Reading a minibinder's interface with an aldolase

The surface in play on 2-dehydro-3-deoxy-phosphogluconate aldolase runs from an N-terminal helix, across a strand and several loops, to the ends of neighbouring helices. A 68-residue helical minibinder covers it, mainly with its first two helices. All structures and outcomes here are computed, and none has been tested in the lab.

Target sequence: MTIAQTQNTAEQLLRDAGILPVVTVDTLDQARRVADALLEGGLPAIELTLRTPVAIEALAMLKRELPNIVIGAGTVLSERQLRQSVDAGADFLVTPGTPAPLARLLADAPIPAVPGAATPTELLTLMGLGFRVCKLFPATAVGGLQMLKGLAGPLSELKLCPTGGISEANAAEFLSQPNVLCIGGSWMVPKDWLAQGQWDKVKASSAKAASIVRQVRAG

Starting binder: MPRWLRYLLEIALELIEWAIDRGDRRGVESYYERYRRRLARYPSFDRGERRLLRELARRYRRFRRRHR

Folding the sequences together gives this model.
């Protein structure tokens, strides 16, 4: 039950995922349909954002109904949301940014956490609490590949999940970086596809994403 | 699915042990039941998975005896 144990679990889980869909749903039906499509497409680990009123209920429903799904609660901003996510059955916790009080709560959490940060100082603060797996967010806006390469030498123990501005076109390049475990993205789950019920497009885009992971890992 | 099951079992152990250490009886029951339901879909387990399953069951049985 140490942060070292939960961070080891997070590292292996995210490395195997390779690509983590960041999903926002407005209804329970959308949540079920998008989750089915992602699983069928070969992406069994997702980050479900807490940005909509249905999110906690959707998380609980998915964990109850889809035994193979791995769900991180994304956009955890408070102690209340942290507790709600754990109680609903979240497998890990993700933040977009991590002020010190929230970082300490995540370090003591009973499930793995992937705290978000955008700068070397923020990352060093998180590493000081024992985090070895962090989200770089918003990745392209803060320097993208150049930021990742700059961090690799000074922060050699740190593994990163860049999220923000990543697409199918640049996913392989981000994934190929030596300090990258996983990338986060929403190109396989655009809100208009979910609103229009285009589940076949979600599935097909997810299958392409899974193929990208396999290709990068084979080379 | 063997890789993903290992992670789910490790997370379940962490969560249930945390709840036991705090005396959270409702939490222990809820987390254990939820996890059993997820496991019912798996047809077989490897050596490492069986070890984790036995450890989980032992901790739950000890908890149940002490809190009947």
């Amino acid at each position: 039950m140490t942060i070292a144990q939960t961070q080891n679990t997070a590292e292996q889980l995210l490395r195997d995922a390779g690509i983590l869909p960041v999903v926002t749903v407005d209804t329970l039906d959308q949540a079920r349909r998008v989750a089915d499509a992602l699983l069928e497409g070969g992406l069994p680990a997702i980050e479900l954002t807490l940005r909509t009123p249905v999110a906690i209920e959707a998380l609980a429903m998915l964990k109850r109904e889809l035994p193979n799904i791995v769900i991180g609660a994304g956009t955890v901003l408070s102690e209340r949301q942290l507790r709600q996510s754990v109680d609903a059955g979240a497998d890990f916790l993700v933040t977009p940014g991590t002020p010190a009080p929230l970082a300490r709560l995540l370090a003591d959490a009973p499930i793995p956490a992937v705290p978000g940060a955008a700068t070397p100082t923020e990352l060093l603060t998180l590493m000081g609490l024992g985090f070895r797996v962090c989200k770089l967010f918003p990745a392209t806006a803060v320097g993208g590949l150049q930021m990742l390469k700059g961090l690799a030498g000074p922060l050699s123990e740190l593994k990163l999940c860049p999220t923000g501005g990543i697409s199918e076109a640049n996913a392989a390049e981000f994934l190929s970086q030596p300090n990258v475990l996983c990338i986060g993205g929403s190109w396989m789950v655009p809100k208009d596809w979910l609103a229009q019920g285009q589940w076949d497009k979600v599935k097909a885009s997810s299958a392409k994403a899974a193929s990208i992971v396999r290709q990068v890992r084979a080379g | 699915m063997p890789r993903w099951l290992r992670y789910l079992l490790e997370i379940a152990l962490e969560l249930i042990e945390w709840a036991i250490d705090r005396g959270d009886r409702r939490g222990v029951e809820s987390y254990y039941e939820r996890y059993r339901r997820r496991l019912a879909r798996y047809p077989s387990f490897d050596r490492g998975e069986r070890r984790l399953l036995r450890e989980l069951a032992r901790r739950y049985r000890r908890f149940r005896r002490r809190h009947r």

Each round makes changes to the template, the best design so far. Residues belong to the binder unless marked as the target's.

1. Q: E14 rests against target T6, while V28 and H67 make no lasting contact. What happens to predicted binding with E14S, V28A and H67N? A: It increases, and this becomes the template. S14 hydrogen-bonds to the backbone of target M1 and P110, and E10 gains a hydrogen bond to target T9. A28 and N67 stay off the interface. A short polar side chain may fit well here, though the three changes share the credit.

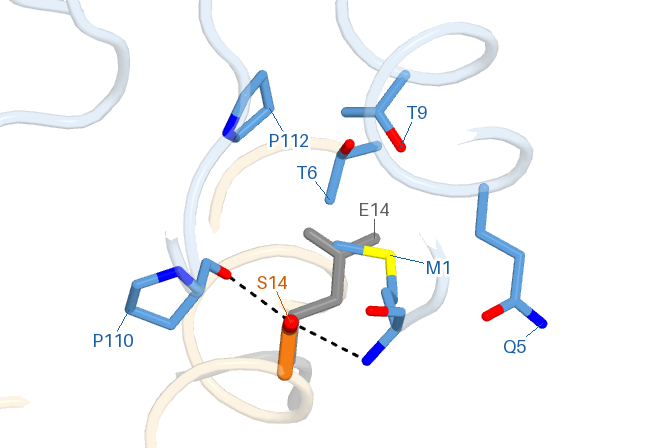
E14S near target M1, T6 and P110, with the old side chain gray, the new one orange and target residues blue. Here and below, any dashes link polar atoms that lie close in one sampled model; some don't hold up in repeat predictions, and the text doesn't count them.

2. Q: I11 packs against target D91, I111 and P112, Y31 hydrogen-bonds to target D87, and Y42 meets target P67. Would I11T, Y31K and Y42V be preferred? A: No, the template is predicted to bind far better. The variant has no reliable placement on the target. Removing two rings and some of isoleucine's nonpolar bulk probably costs too much packing.

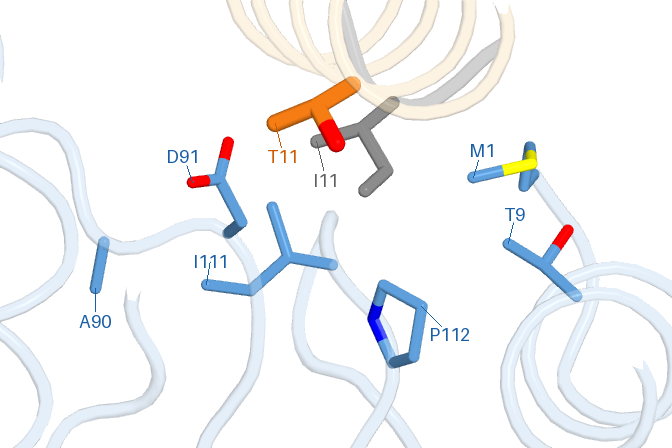
I11T beside target D91, I111 and P112.

3. Q: M1 has no lasting contact, I11 sits on target I111 and P112, and Y31 bonds to target D87. Are M1F, I11T and Y31W together affinity-enhancing, affinity-reducing or neutral? A: Strongly affinity-reducing in the prediction, again without a dependable pose. I11T is a repeat suspect, but both rounds also remove Y31's hydroxyl.

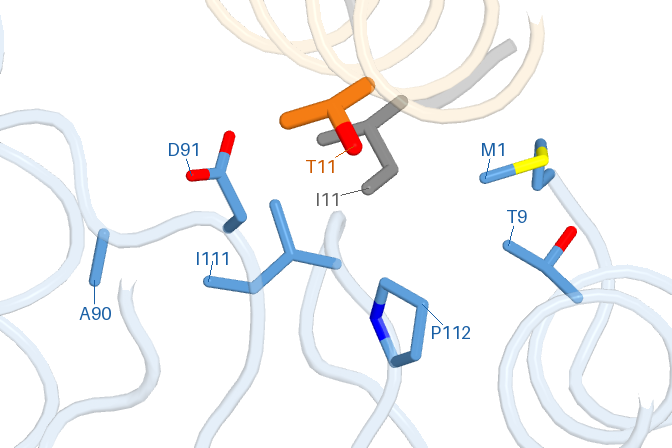
I11T with target T9, D91 and P112 around it.

4. Q: W4 spreads over target L13, D16, A17, P44, A45 and V70. L8 also touches target V70, and R34 bonds to the backbone of target D87. What do W4K, L8E and R34H do? A: Predicted binding drops sharply, and no clear pose emerges. Putting two charges onto a largely nonpolar patch is a likely cause.

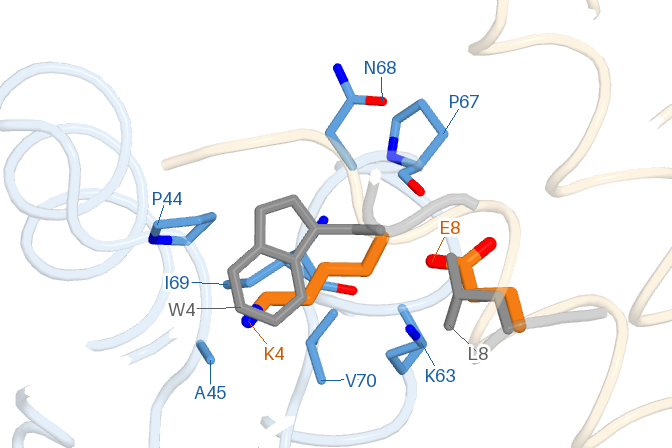
W4K and L8E laid onto the earlier design's pose, near target P44, P67 and V70.

5. Q: L15 leans on target P110, and Y42 packs against target P67 and bonds to its backbone. Would L15V with Y42F beat the template? A: Yes, it is predicted to bind better and takes over. V15 touches target V86 as well as P110, while F42 still covers target P67, suggesting the ring matters more than the hydroxyl. R3 gains a salt bridge to target D16, although R22 now approaches the like-charged target R83.

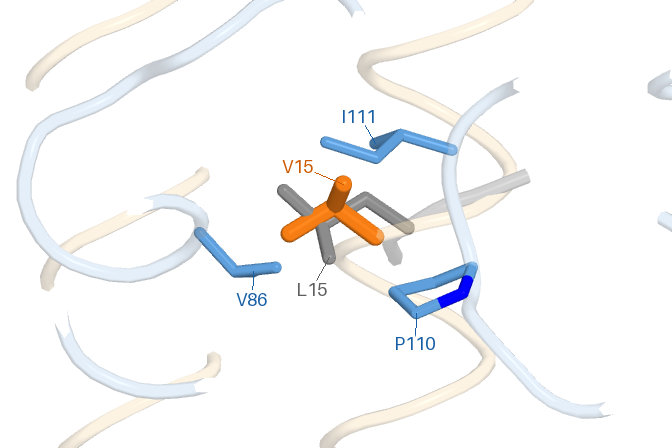
L15V beside target V86, P110 and I111.

6. Q: Y7 lies along target Q12, L13 and D16, hydrogen-bonding to the first and last. L8 only grazes the target, and R34 bonds to target D87's backbone. How should we classify Y7E, L8I and R34Y? A: As strongly affinity-reducing in the model, which finds no convincing pose. Glutamate may be repelled by target D16.

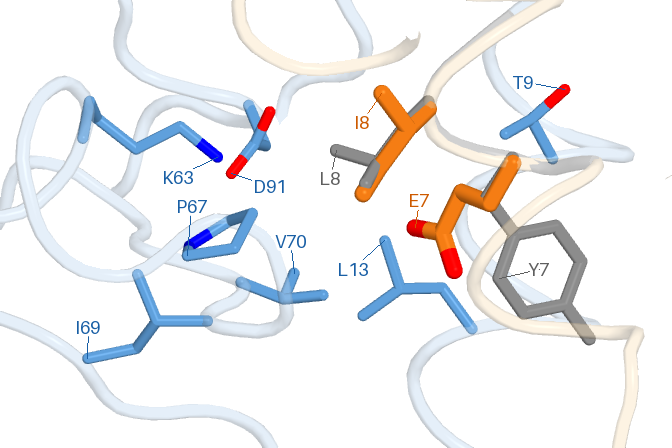
Y7E and L8I laid onto the earlier design's pose, near target L13, V70 and D91.

7. Q: Y7 bonds to target Q12 and D16, and S14 to the backbone of target M1 and P110. What follows from Y7V and S14L? A: Predicted binding falls steeply. V7 still touches target Q12 and L13, and L14 meets target M1 and T6, but neither side chain can hydrogen-bond. The R3 and E10 bonds go too. Nonpolar contact apparently fails to compensate.

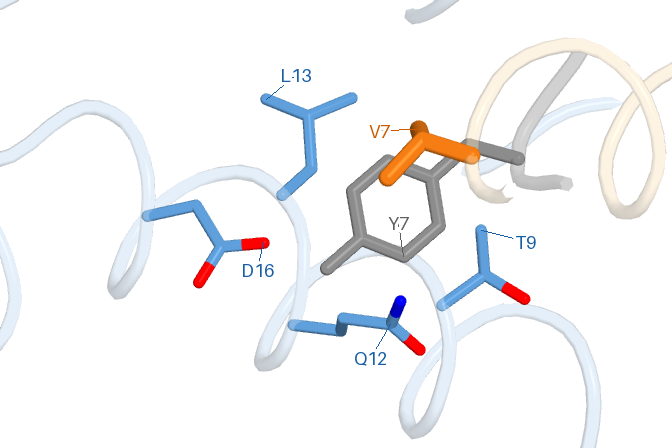
Y7V beside target Q12, L13 and D16.

8. Q: L8 brushes target K63, P67, I69 and D91, S14 bonds to target backbone, and W18 covers target R83 and P110. Is L8N, S14P and W18N the preferred combination? A: No, the template is expected to bind much better, and the variant's position is uncertain. Proline probably disrupts the first helix, and asparagine offers little of tryptophan's surface.

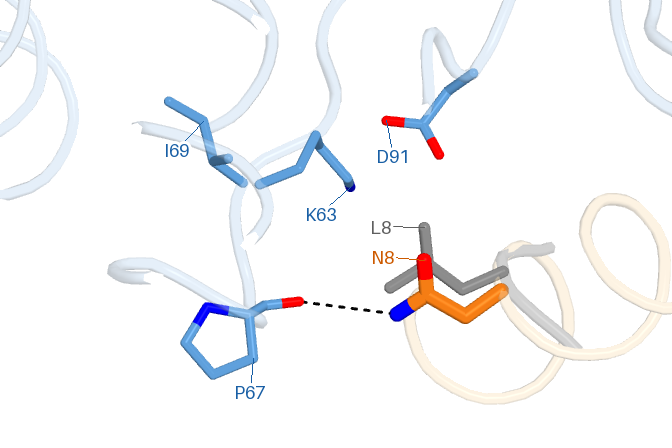
L8N near target K63, P67, I69 and D91.

9. Q: W18 packs against target R83 and P110, R34 bonds to target D87's backbone, and R41 bonds to target R64's backbone while touching target P67. Do W18I, R34Y and R41Q enhance affinity, reduce it or leave it alone? A: They greatly reduce predicted affinity, leaving no trustworthy pose. Losing reach at 18 and 41, or crowding position 34 with a ring, could each contribute.

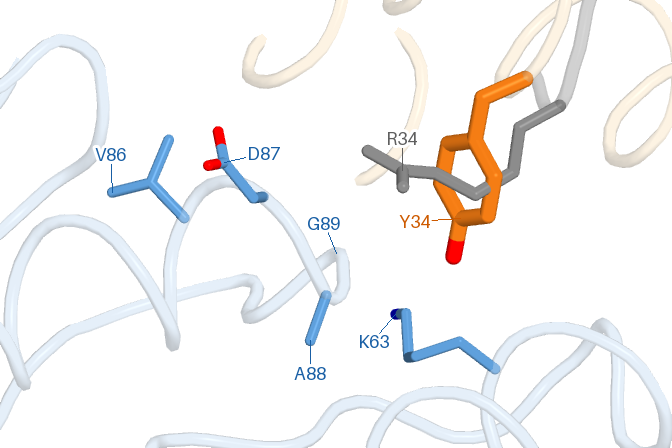
R34Y near target V86, D87 and G89.

10. Q: Y7 spans target Q12, L13 and D16, L8 makes only glancing contact, and E10 bonds to target T9. What happens with Y7S, L8R and E10Q? A: Modelled binding decreases greatly. S7 bonds to target Q12, while Q10 hardly reaches the target. R8 gains backbone bonds and a salt bridge to target D91, but sits near positive target K63. W4 loses target L13, D16 and A17, so the new polar contacts may come at the expense of packing.

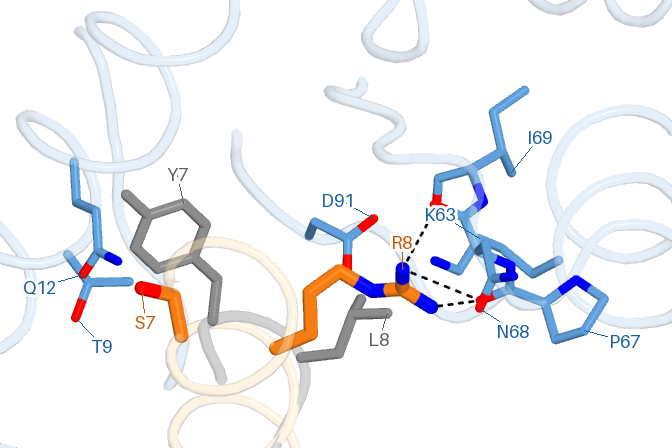
L8R and Y7S with target Q12, K63, P67 and D91.

11. Q: Y7 bonds to target Q12 and D16, R34 to target D87's backbone, and F42 covers target P67. Would Y7F, R34K and F42D be favored? A: No, the template wins the prediction by a wide margin. K34 keeps the backbone bond, but F7 only packs, and D42 scarcely reaches target P67. W4 also loses target A17, P44 and A45. Weaker nonpolar coverage is a plausible explanation.

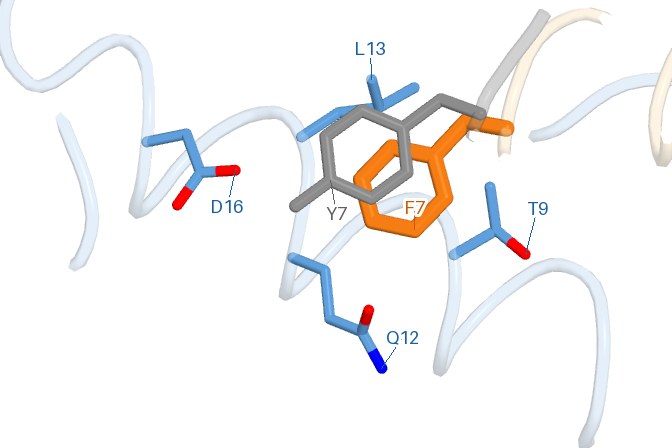
Y7F beside target T9, Q12 and L13.

12. Q: Y7 lies on target Q12, L13 and D16, V15 on target V86 and P110, and F42 on target P67. Which class fits Y7M, V15I and F42H? A: Affinity-reducing, and heavily so in the model. M7 packs without hydrogen bonds, I15 trades target P110 for I111, and H42 bonds to target N68 instead of covering P67. Leaving both target prolines may be costly.

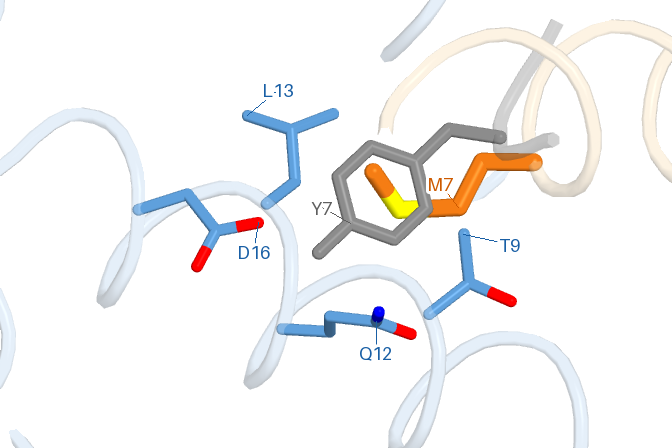
Y7M beside target T9, Q12 and L13.

13. Q: R3 forms a salt bridge with target D16. R38 packs against target K63 and P67 and bonds to the backbone of target P67 and I69. What do R3I and R38K do? A: Predicted binding decreases. I3 merely touches target D16, while K38 loses the packing and bonds yet stays near target K63. Arginine's branched tip probably offsets a repulsion that lysine cannot.

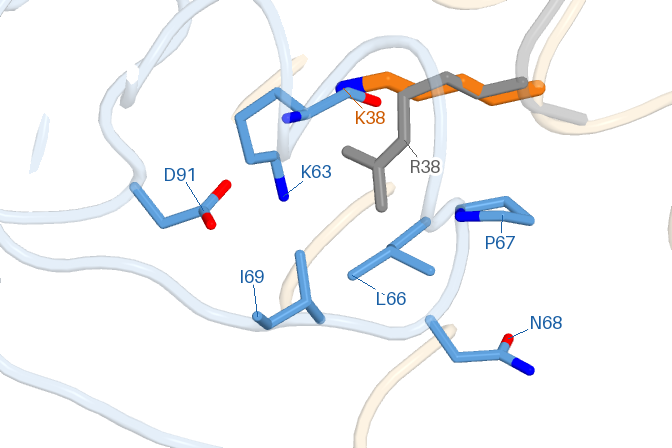
R38K near target K63, P67 and I69.

14. Q: Y7 bonds to target Q12 and D16 and touches target L13, while R34 bonds to target D87's backbone. Would Y7R with R34M be preferred? A: Yes, it is predicted to bind far better and becomes the template. R7 bonds to target Q12 and packs along it and L13. M34 settles on target G89, R38 reaches target A88's backbone, and M1 meets target P44. The R3 and E10 bonds disappear, so they seem dispensable. Arginine may supply both length and a polar tip, with methionine suiting the exposed glycine, but neither change is tested alone.

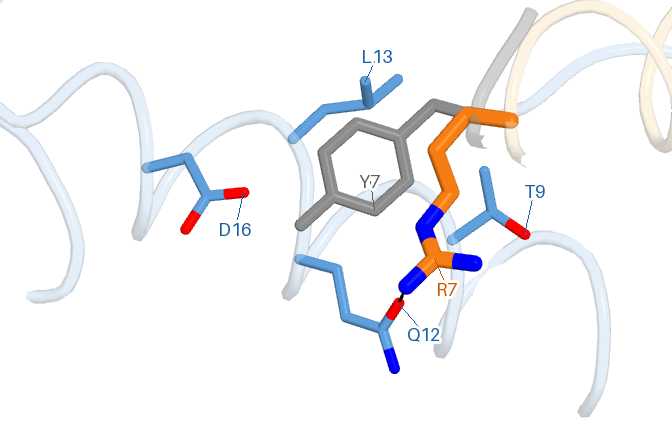
Y7R beside target Q12, L13 and D16.

15. Q: I16, R36 and S44 make no lasting target contact. Are I16L, R36A and S44R enhancing, reducing or neutral? A: Affinity-enhancing in the prediction, so they carry forward. The new residues also stay off the target. M1 gains target L13, D16 and V70, while W4 loses target D16. The contacts don't explain how these changes help, though leucine and alanine both favor helices.

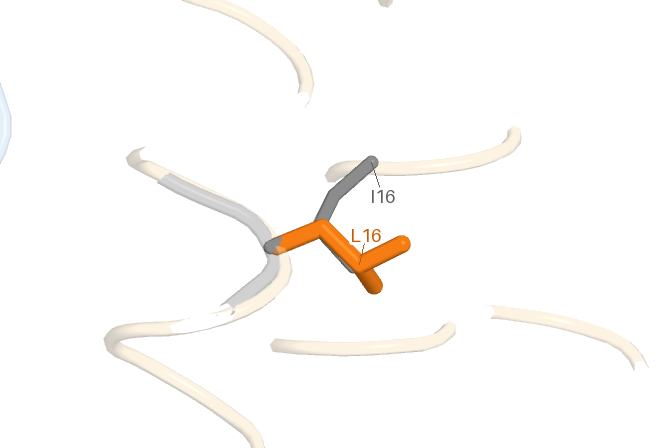
I16L, with no target residue close enough to draw.

16. Q: M1 packs against target L13, D16, P44 and V70. Y31 touches target V86 and bonds to target R83 and D87, and F42 covers target P67. What happens with M1Y, Y31F and F42G? A: Predicted binding falls sharply, with no settled pose. Losing Y31's hydroxyl and F42's ring are likely costs, and tyrosine may fit poorly at position 1.

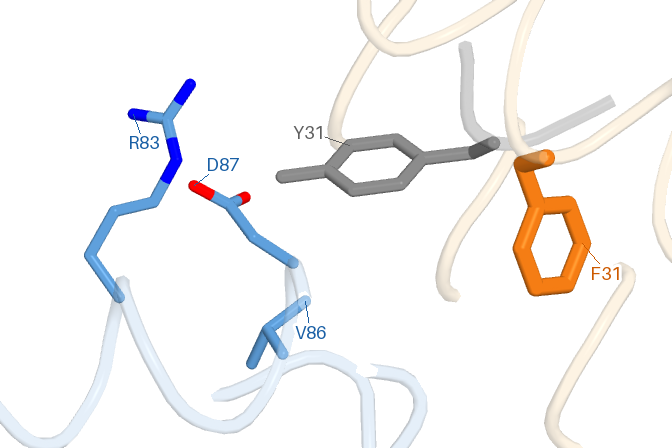
Y31F laid onto the earlier design's pose, beside target R83, V86 and D87.

The best design overall comes from round 15 and carries the changes of rounds 1, 5, 14 and 15. It is predicted to bind far better than the start, with a confidently modelled interface.

Final binder: MPRWLRRLLEIALSVLEWAIDRGDRRGAESYYEMYARRLARFPRFDRGERRLLRELARRYRRFRRRNR

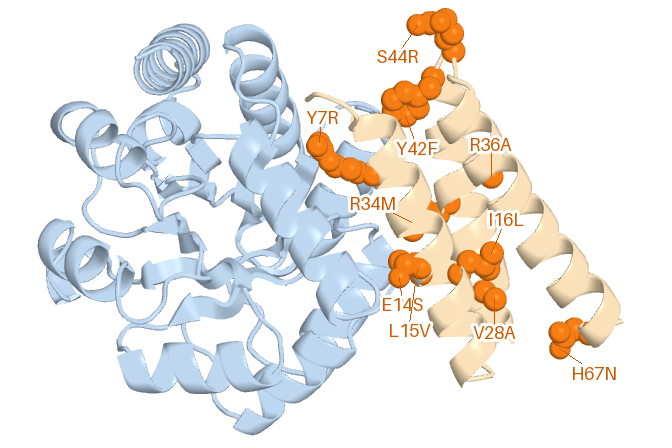
The whole final complex, with the target pale blue, the binder pale orange and side chains that differ from the start as orange spheres.

So what does this target want? The predictions favor nonpolar cover from M1 and W4 over target L13 and V70, I11 on target P112, V15 and W18 over target V86 and P110, M34 on target G89, and F42 on target P67. They also favor well-placed hydrogen bonds: R7 to target Q12, Y31 to target R83 and D87, and S14, R38 and R41 to target backbone.

They disfavor combinations that put charge at 4 or 8, shrink 11 or 18, strip the hydrogen-bonding group from 7, 14 or 31, place a ring at 34 or lysine at 38, or remove the six-carbon ring at 42. Every round changes several residues, so these preferences are firmer for the combinations than for any single position.